The starting design is a 125-residue nanobody modelled against a DUF5615 domain-containing protein from Alphaproteobacteria. Every structure and outcome described here is computed, and none has been measured in an experiment.

Target sequence: MPKAATKLYLFLDNNVPDSIGRYLQRQGHSVQRQRFYIPADSPDPVVAMTALQARRILITQDKDFNSQRFQQDRFATLSRISLSGASVTLLPALKEHLALIEFKWSHGLQTKALRMIAFVKVGNVRFKA

Starting nanobody: QVQLQESGGGLVQAGGSLRLSCAASGRISSNYFMGWYRQAPGKEREFVATIHSKDVALYADSVKGRFTISRDNAKNTVYLQMNSLKPEDTAVYYCAAAKATKIKGFRDWRSWSYWGQGTQVTVSS

Computed backbone of the complex, before any changes:
Amino acid sequence: MPKAATKLYLFLDNNVPDSIGRYLQRQGHSVQRQRFYIPADSPDPVVAMTALQARRILITQDKDFNSQRFQQDRFATLSRISLSGASVTLLPALKEHLALIEFKWSHGLQTKALRMIAFVKVGNVRFKA
Amino acid sequence: QVQLQESGGGLVQAGGSLRLSCAASGRISSNYFMGWYRQAPGKEREFVATIHSKDVALYADSVKGRFTISRDNAKNTVYLQMNSLKPEDTAVYYCAAAKATKIKGFRDWRSWSYWGQGTQVTVSS
């Protein structure tokens, strides 16, 4: 019997277009959107902690999550997918790289990795250790 | 279109080693997966290992620690180093490839676009 595709559990901050969330749901992933759980203008530490406590990967365009504060201490196990580029390119870039992101997540589970941090744009995906 | 050719199969004593090769010809995108599946008589095709062009690798639990998938730097060849072989590893081993944008589940053999013809590995006790 073939094995099911990797399922991701995602928390989308308010600035990620709804089309991204709809696409991810169509691919079989679990999506929560910020505005249904905390105020849309919540400070970044509240957004990060909400995703972490929900055991979800934070999807964001906000570069402030690259700062060291969101990679240490209480946020040390926060997984994140950072999208960059012009708004019209975000969905195409995600479509291009989603399979590798799923693959890397599965690799992290198999190797008991602390977290996954991915950076996604058209033509490029990279992962931070 | 991509053609895959496996080699390196054969008969080996339990505890022994074999190295399988899979040479790809034709055009493969820079964002692709290659992998190995195996099929014993009367059983379904089983995931063994997958590697991405960025050299991230994933293994089935039954082979982890014994098998290693790797790529040639010249690119169109992947290898499966099989150590500590057991009789239950006996199967036809198939090489597979797919563009990352086309694959839905890399453990689901039905998601893969290209397949080799297979190479027999037989492990005697």

Residues are numbered sequentially along each chain, not by an antibody convention. The nanobody sits mainly against a helical stretch of the target running from E96 to Q110. Its CDR1 residue F33 lies against target A99, L100 and F103, while T50, H52, V56 and L58 of CDR2 gather around the same F103. Binder Y59 and the framework residue K64 reach target Q110. In CDR3, T101 meets target E96, K104 hydrogen-bonds to target Q27, F106 rests against target E102 and F103, and D108 touches target P2.

Each design below makes one mutation in the parent sequence, meaning the best sequence up to that point.

## Design 1: position 108

Changing D to M at position 108 is predicted to weaken binding greatly. In the parent sequence, this CDR3 aspartate lies against P2 in the target's N-terminal loop. Methionine removes the negative charge and adds a longer, nonpolar side chain. The mutant cannot be placed reliably on the target, so there are no new contacts to explain the loss. D108 stays.

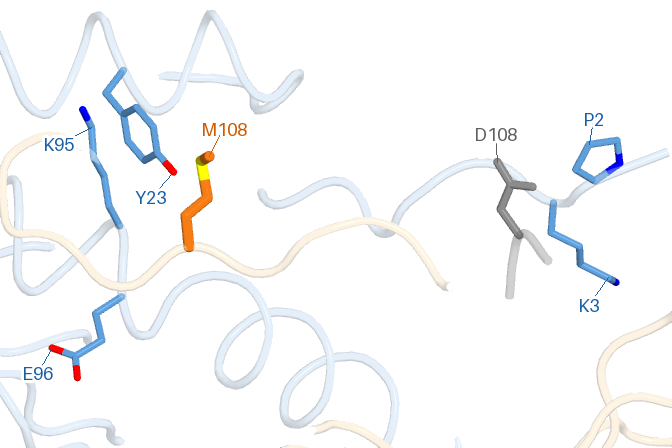
D to M at position 108, laid onto the parent's pose, with the old side chain gray, the new one orange, and target P2, K3, Y23, K95 and E96 blue. Dashes in these pictures mark polar contacts in a single prediction; a bond that most other predictions lack is treated as absent in the text.

## Design 2: position 103

With I to V at position 103, the modelled interaction gets weaker. The CDR3 isoleucine only grazes target A99, yet shortening it by one carbon leaves the binding orientation uncertain. So light a contact hardly accounts for the result, and the side chain may instead help to shape its own loop. The parent sequence keeps isoleucine.

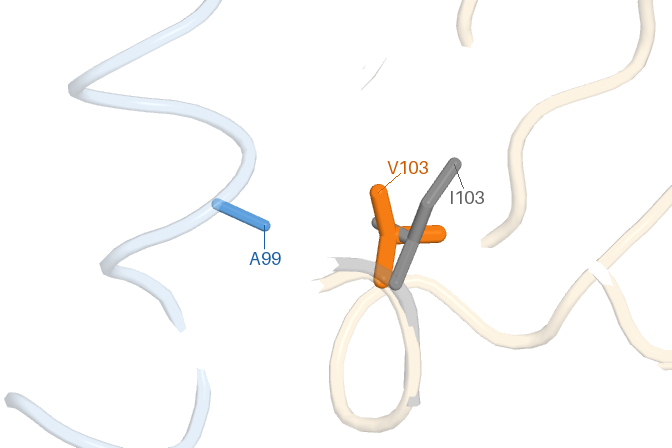
I to V at position 103, beside target A99.

## Design 3: position 106

The mutation F to W at position 106 is predicted to improve binding. Phenylalanine contacts target E102 and F103, whereas tryptophan touches F103 and S106 on the target helix and A5 in the N-terminal loop. The larger ring system plausibly helps by spanning these two parts of the target. Elsewhere, binder K54 gains contact with target V125, including a hydrogen bond to its backbone, and binder V56 reaches target K104. This design becomes the parent sequence.

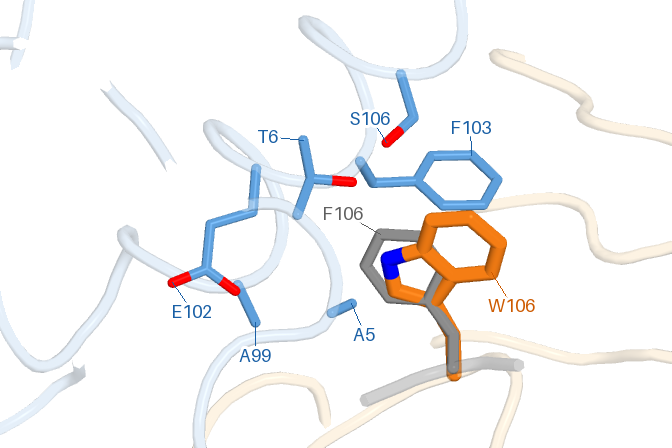
F to W at position 106, among target A5, T6, A99, E102, F103 and S106.

## Design 4: position 59

Y to H at position 59 leaves predicted binding about the same. Both residues hydrogen-bond to target Q110 through their backbone, which probably explains why the choice of ring matters little. Binder K104 adds a backbone hydrogen bond with target A5, and binder W106 adds contact with target E102, without a clear benefit. Y59 is retained.

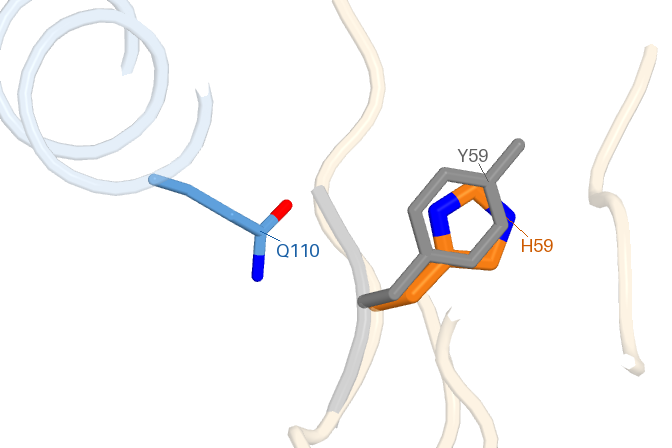
Y to H at position 59, next to target Q110.

## Design 5: position 58

A design carrying L to A at position 58 is expected to be a much weaker binder. The CDR2 leucine lies across target F103, S106, H107 and Q110, which line one face of the helix. With alanine, no dependable arrangement of the complex emerges. A lone methyl group is probably too small to cover this surface, and the mutation is dropped.

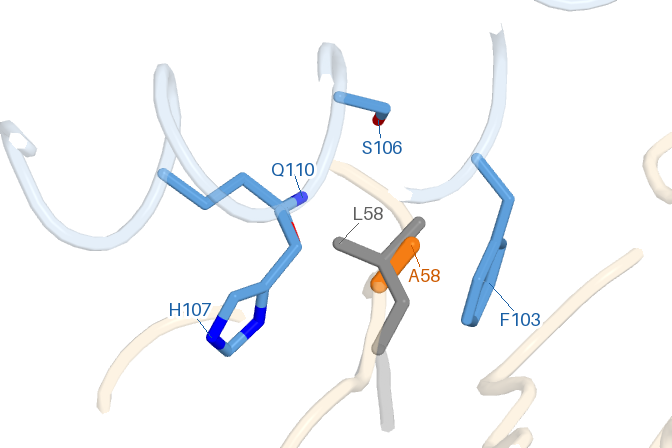
L to A at position 58, facing target F103, S106, H107 and Q110.

## Design 6: position 100

A to Y at position 100 is predicted to impair binding. The CDR3 alanine only brushes target A99. Tyrosine settles against target L100, as does binder F33, but binder K54 loses its own contact with that leucine. Two hydrogen bonds to the target backbone also disappear, from binder N31 to E96 and from binder K54 to V125. The bulky ring seems to make its contact at the expense of others, so the parent sequence keeps alanine.

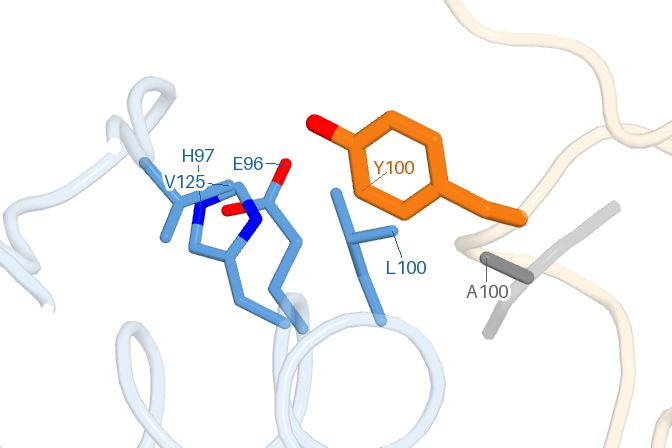
A to Y at position 100, with target E96, H97, L100 and V125.

## Design 7: position 106

The modelled interaction gets far weaker with W to Q at position 106. Tryptophan links target A5, F103 and S106, while the glutamine design has no well-defined position on the target. Taken together, the three residues seen here suggest a need for broad aromatic surface: tryptophan offers the most, phenylalanine less, and flexible, polar glutamine none. W106 remains.

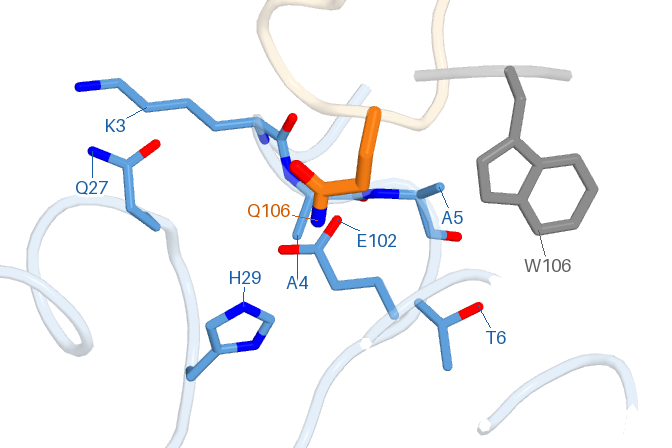
W to Q at position 106, laid onto the parent's pose, with target K3, A4, A5, T6, Q27, H29 and E102.

## Design 8: position 105

G to N at position 105 is predicted to strengthen binding substantially. Glycine makes only glancing contact with target A5. Asparagine rests against A5 and hydrogen-bonds to the backbone of target K3. Loops often leave backbone groups free to pair with an amide, which may be why asparagine suits this spot.

The neighboring binder W106 gains contact with target A99 and a hydrogen bond to its backbone, and binder F33 gains contact with target L100. In exchange, binder N31 loses its bond to target E96, and binder K54 loses its bond to target V125 and its contact with L100. N105 joins W106 in the parent sequence.

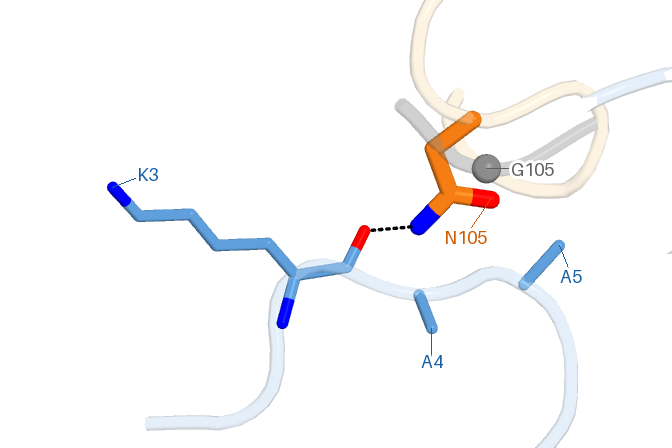
G to N at position 105, alongside target K3, A4 and A5.

## Design 9: position 57

With A to T at position 57, the modelled interaction is essentially unchanged. Alanine skims target F103, H107 and Q110, and threonine forms a hydrogen bond to H107 through its own backbone. Binder Y59 gains a backbone bond to target Q110 and binder K54 meets target L100, but binder L58 and W106 lose their packing against target H107 and A99, respectively. These shifts appear to cancel, and A57 stays.

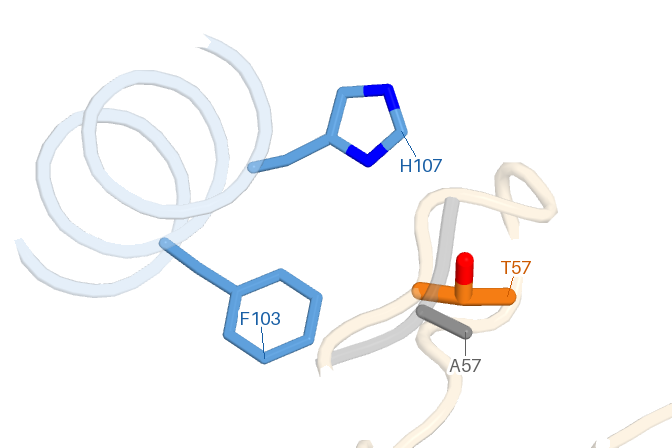
A to T at position 57, near target F103 and H107.

## Design 10: position 33

Mutating F to R at position 33 is predicted to impair binding severely. The CDR1 phenylalanine covers a nonpolar patch formed by target A99, L100 and F103, and the arginine design finds no trustworthy fit. Burying a charge is costly without a partner to replace the surrounding water, and these three side chains offer none, which is the likely cause. F33 is kept.

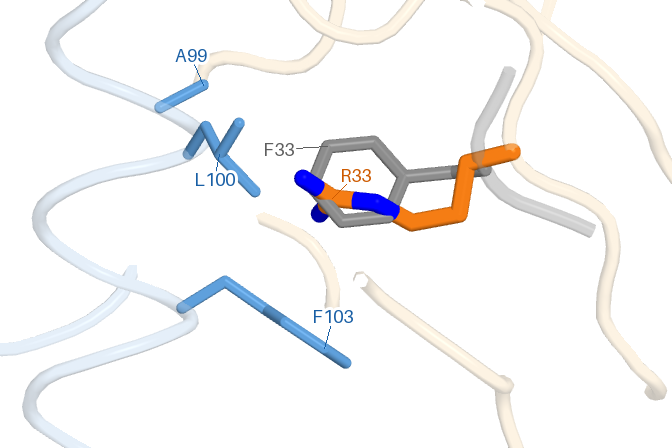
F to R at position 33, laid onto the parent's pose, with target A99, L100 and F103.

## Design 11: position 103

I to L at position 103 gives a design that is expected to be a weaker binder. Both isomers make only marginal contact with target A99, and the differences appear elsewhere. Binder N105 loses its hydrogen bond to target K3, and binder W106 loses both its bond and its packing with target A99. New hydrogen bonds from binder N31 to target E96, and from binder Y59 and K64 to target Q110, do not compensate. Since valine also falls short, isoleucine's particular shape may help to position CDR3, and it is retained.

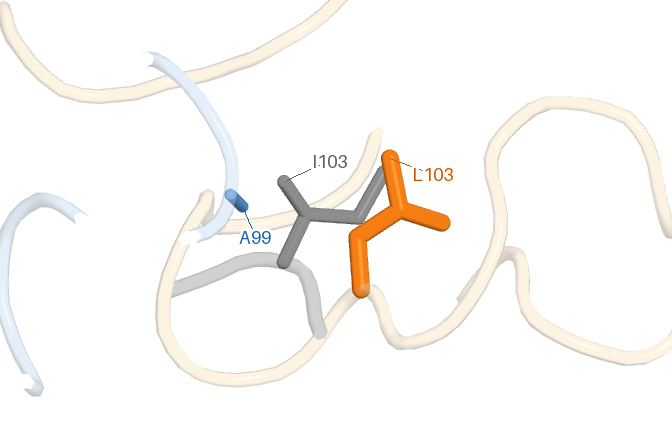
I to L at position 103, beside target A99.

## Design 12: position 58

The modelled interaction gets stronger with L to V at position 58. Valine keeps leucine's contacts with target F103, S106 and H107 but no longer reaches Q110. Around it, the backbones of binder A57 and Y59 gain hydrogen bonds to target H107 and Q110, respectively, and binder K64 bonds to the backbone of Q110. Valine may let CDR2 settle closer to the helix while still supplying the nonpolar bulk that alanine lacks. V58 enters the parent sequence.

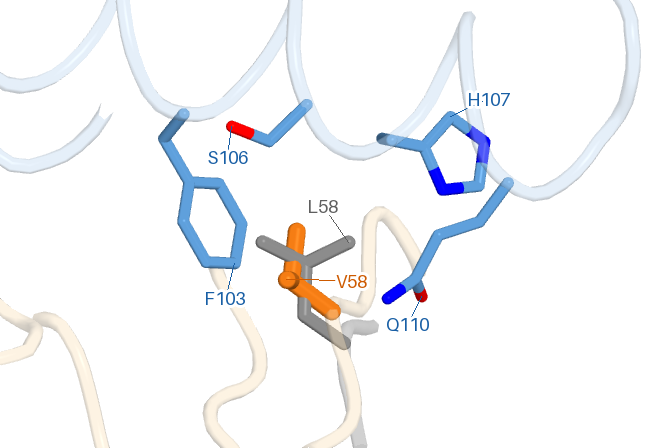
L to V at position 58, facing target F103, S106, H107 and Q110.

## Design 13: position 110

R to G at position 110 makes little difference to predicted binding. This CDR3 arginine only just reaches target M1, and glycine has no consistent contact with the target. That a large, charged side chain can be removed so cheaply suggests it contributes little to the interface. The parent sequence is unchanged.

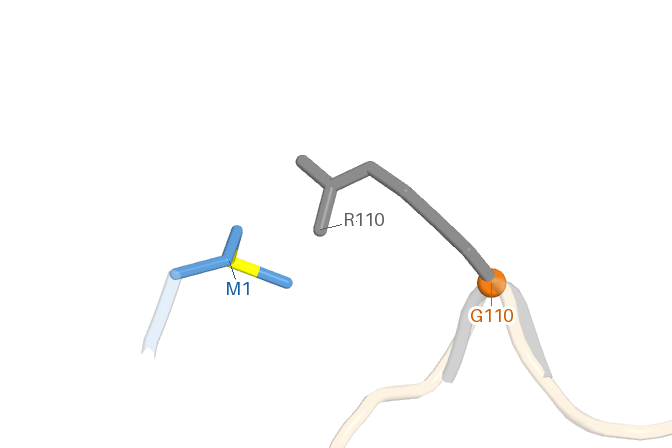
R to G at position 110, with target M1.

## Design 14: position 58

V to Q at position 58 is predicted to weaken binding sharply. Glutamine keeps valine's contacts with target F103, S106 and H107 and even adds hydrogen bonds to S106 and Q110. However, binder K64 lets go of target Q110, and binder W106 no longer lies against target A99. The new bonds may fail to repay the cost of taking an amide out of water, and the longer side chain may disturb the surrounding fit. V58 stays.

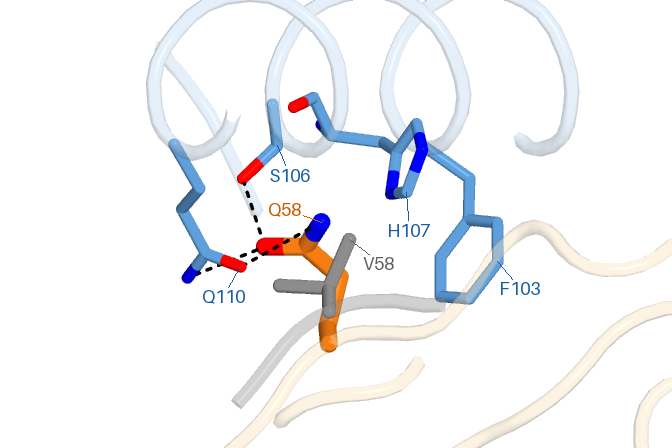
V to Q at position 58, facing target F103, S106, H107 and Q110.

## Design 15: position 56

A design with V to L at position 56 is expected to bind about as well as the parent sequence. Leucine preserves valine's contacts with target F103 and H107 and extends to target K104. The site seems to have room for either aliphatic side chain, with no evident reward for the extra reach. The mutation is not carried forward.

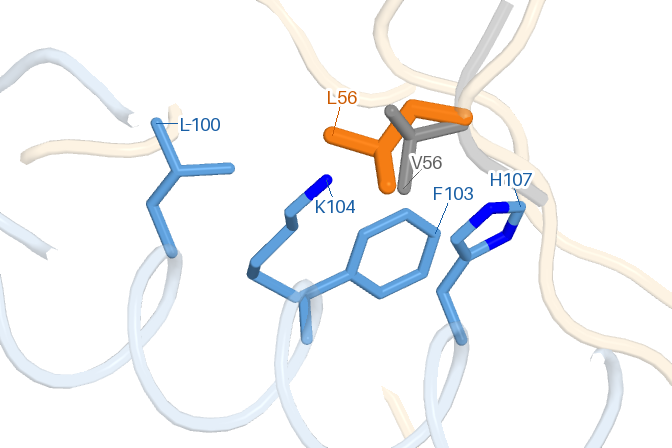
V to L at position 56, among target L100, F103, K104 and H107.

## Design 16: position 110

Predicted binding holds steady with R to N at position 110. Arginine's faint contact with target M1 disappears, and asparagine makes no lasting contact in its place. Like the glycine design, this points to a tolerant position at the edge of the interface. R110 is retained.

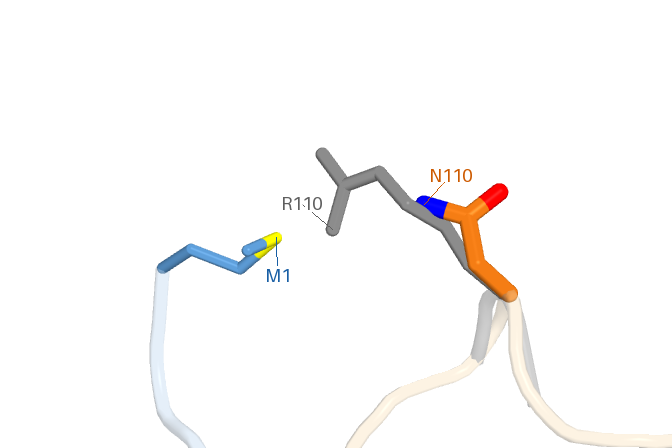
R to N at position 110, with target M1.

## What the predictions favor

The best sequence overall is design 12, which combines L to V at position 58, G to N at position 105 and F to W at position 106. It is expected to be a much stronger binder than the starting design, and its interface is predicted with confidence.

Final nanobody: QVQLQESGGGLVQAGGSLRLSCAASGRISSNYFMGWYRQAPGKEREFVATIHSKDVAVYADSVKGRFTISRDNAKNTVYLQMNSLKPEDTAVYYCAAAKATKIKNWRDWRSWSYWGQGTQVTVSS

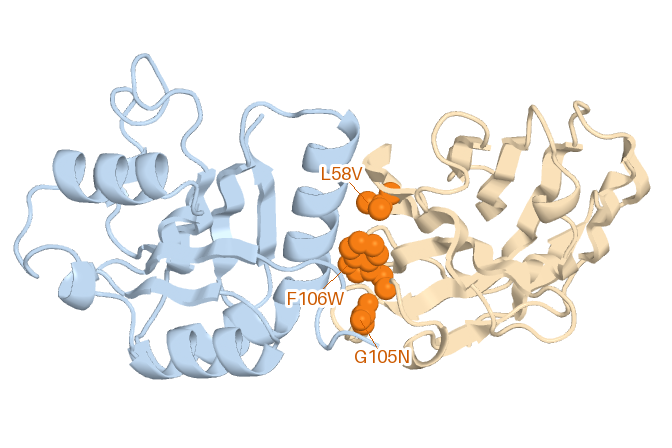
The whole final complex, with the target pale blue, the binder pale orange, and the side chains that differ from the start as orange spheres.

The predictions favor a binder that surrounds target F103 with aromatic and aliphatic side chains. Binder position 33 suits a phenylalanine over target A99, L100 and F103. Position 106 does best with tryptophan, which joins the helix to target A5 and hydrogen-bonds to the backbone of A99. Position 58 prefers a compact, branched, nonpolar residue, with valine ahead of leucine, while binder A57, Y59 and K64 form hydrogen bonds with target H107 and Q110.

At the target's N-terminal loop, the predictions favor hydrogen bonds to the backbone. Asparagine at binder position 105 supplies one, to target K3 in design 8 and to P2 in the final complex, where binder R107 also bonds to target A5.

The changes to avoid are arginine at position 33, glutamine at 58 or 106, alanine at 58 and a bulky tyrosine at 100. Binder I103 and D108 are best kept, although their contacts do not show why. Positions 56, 57, 59 and 110 accept the mutations tried with little change in predicted binding.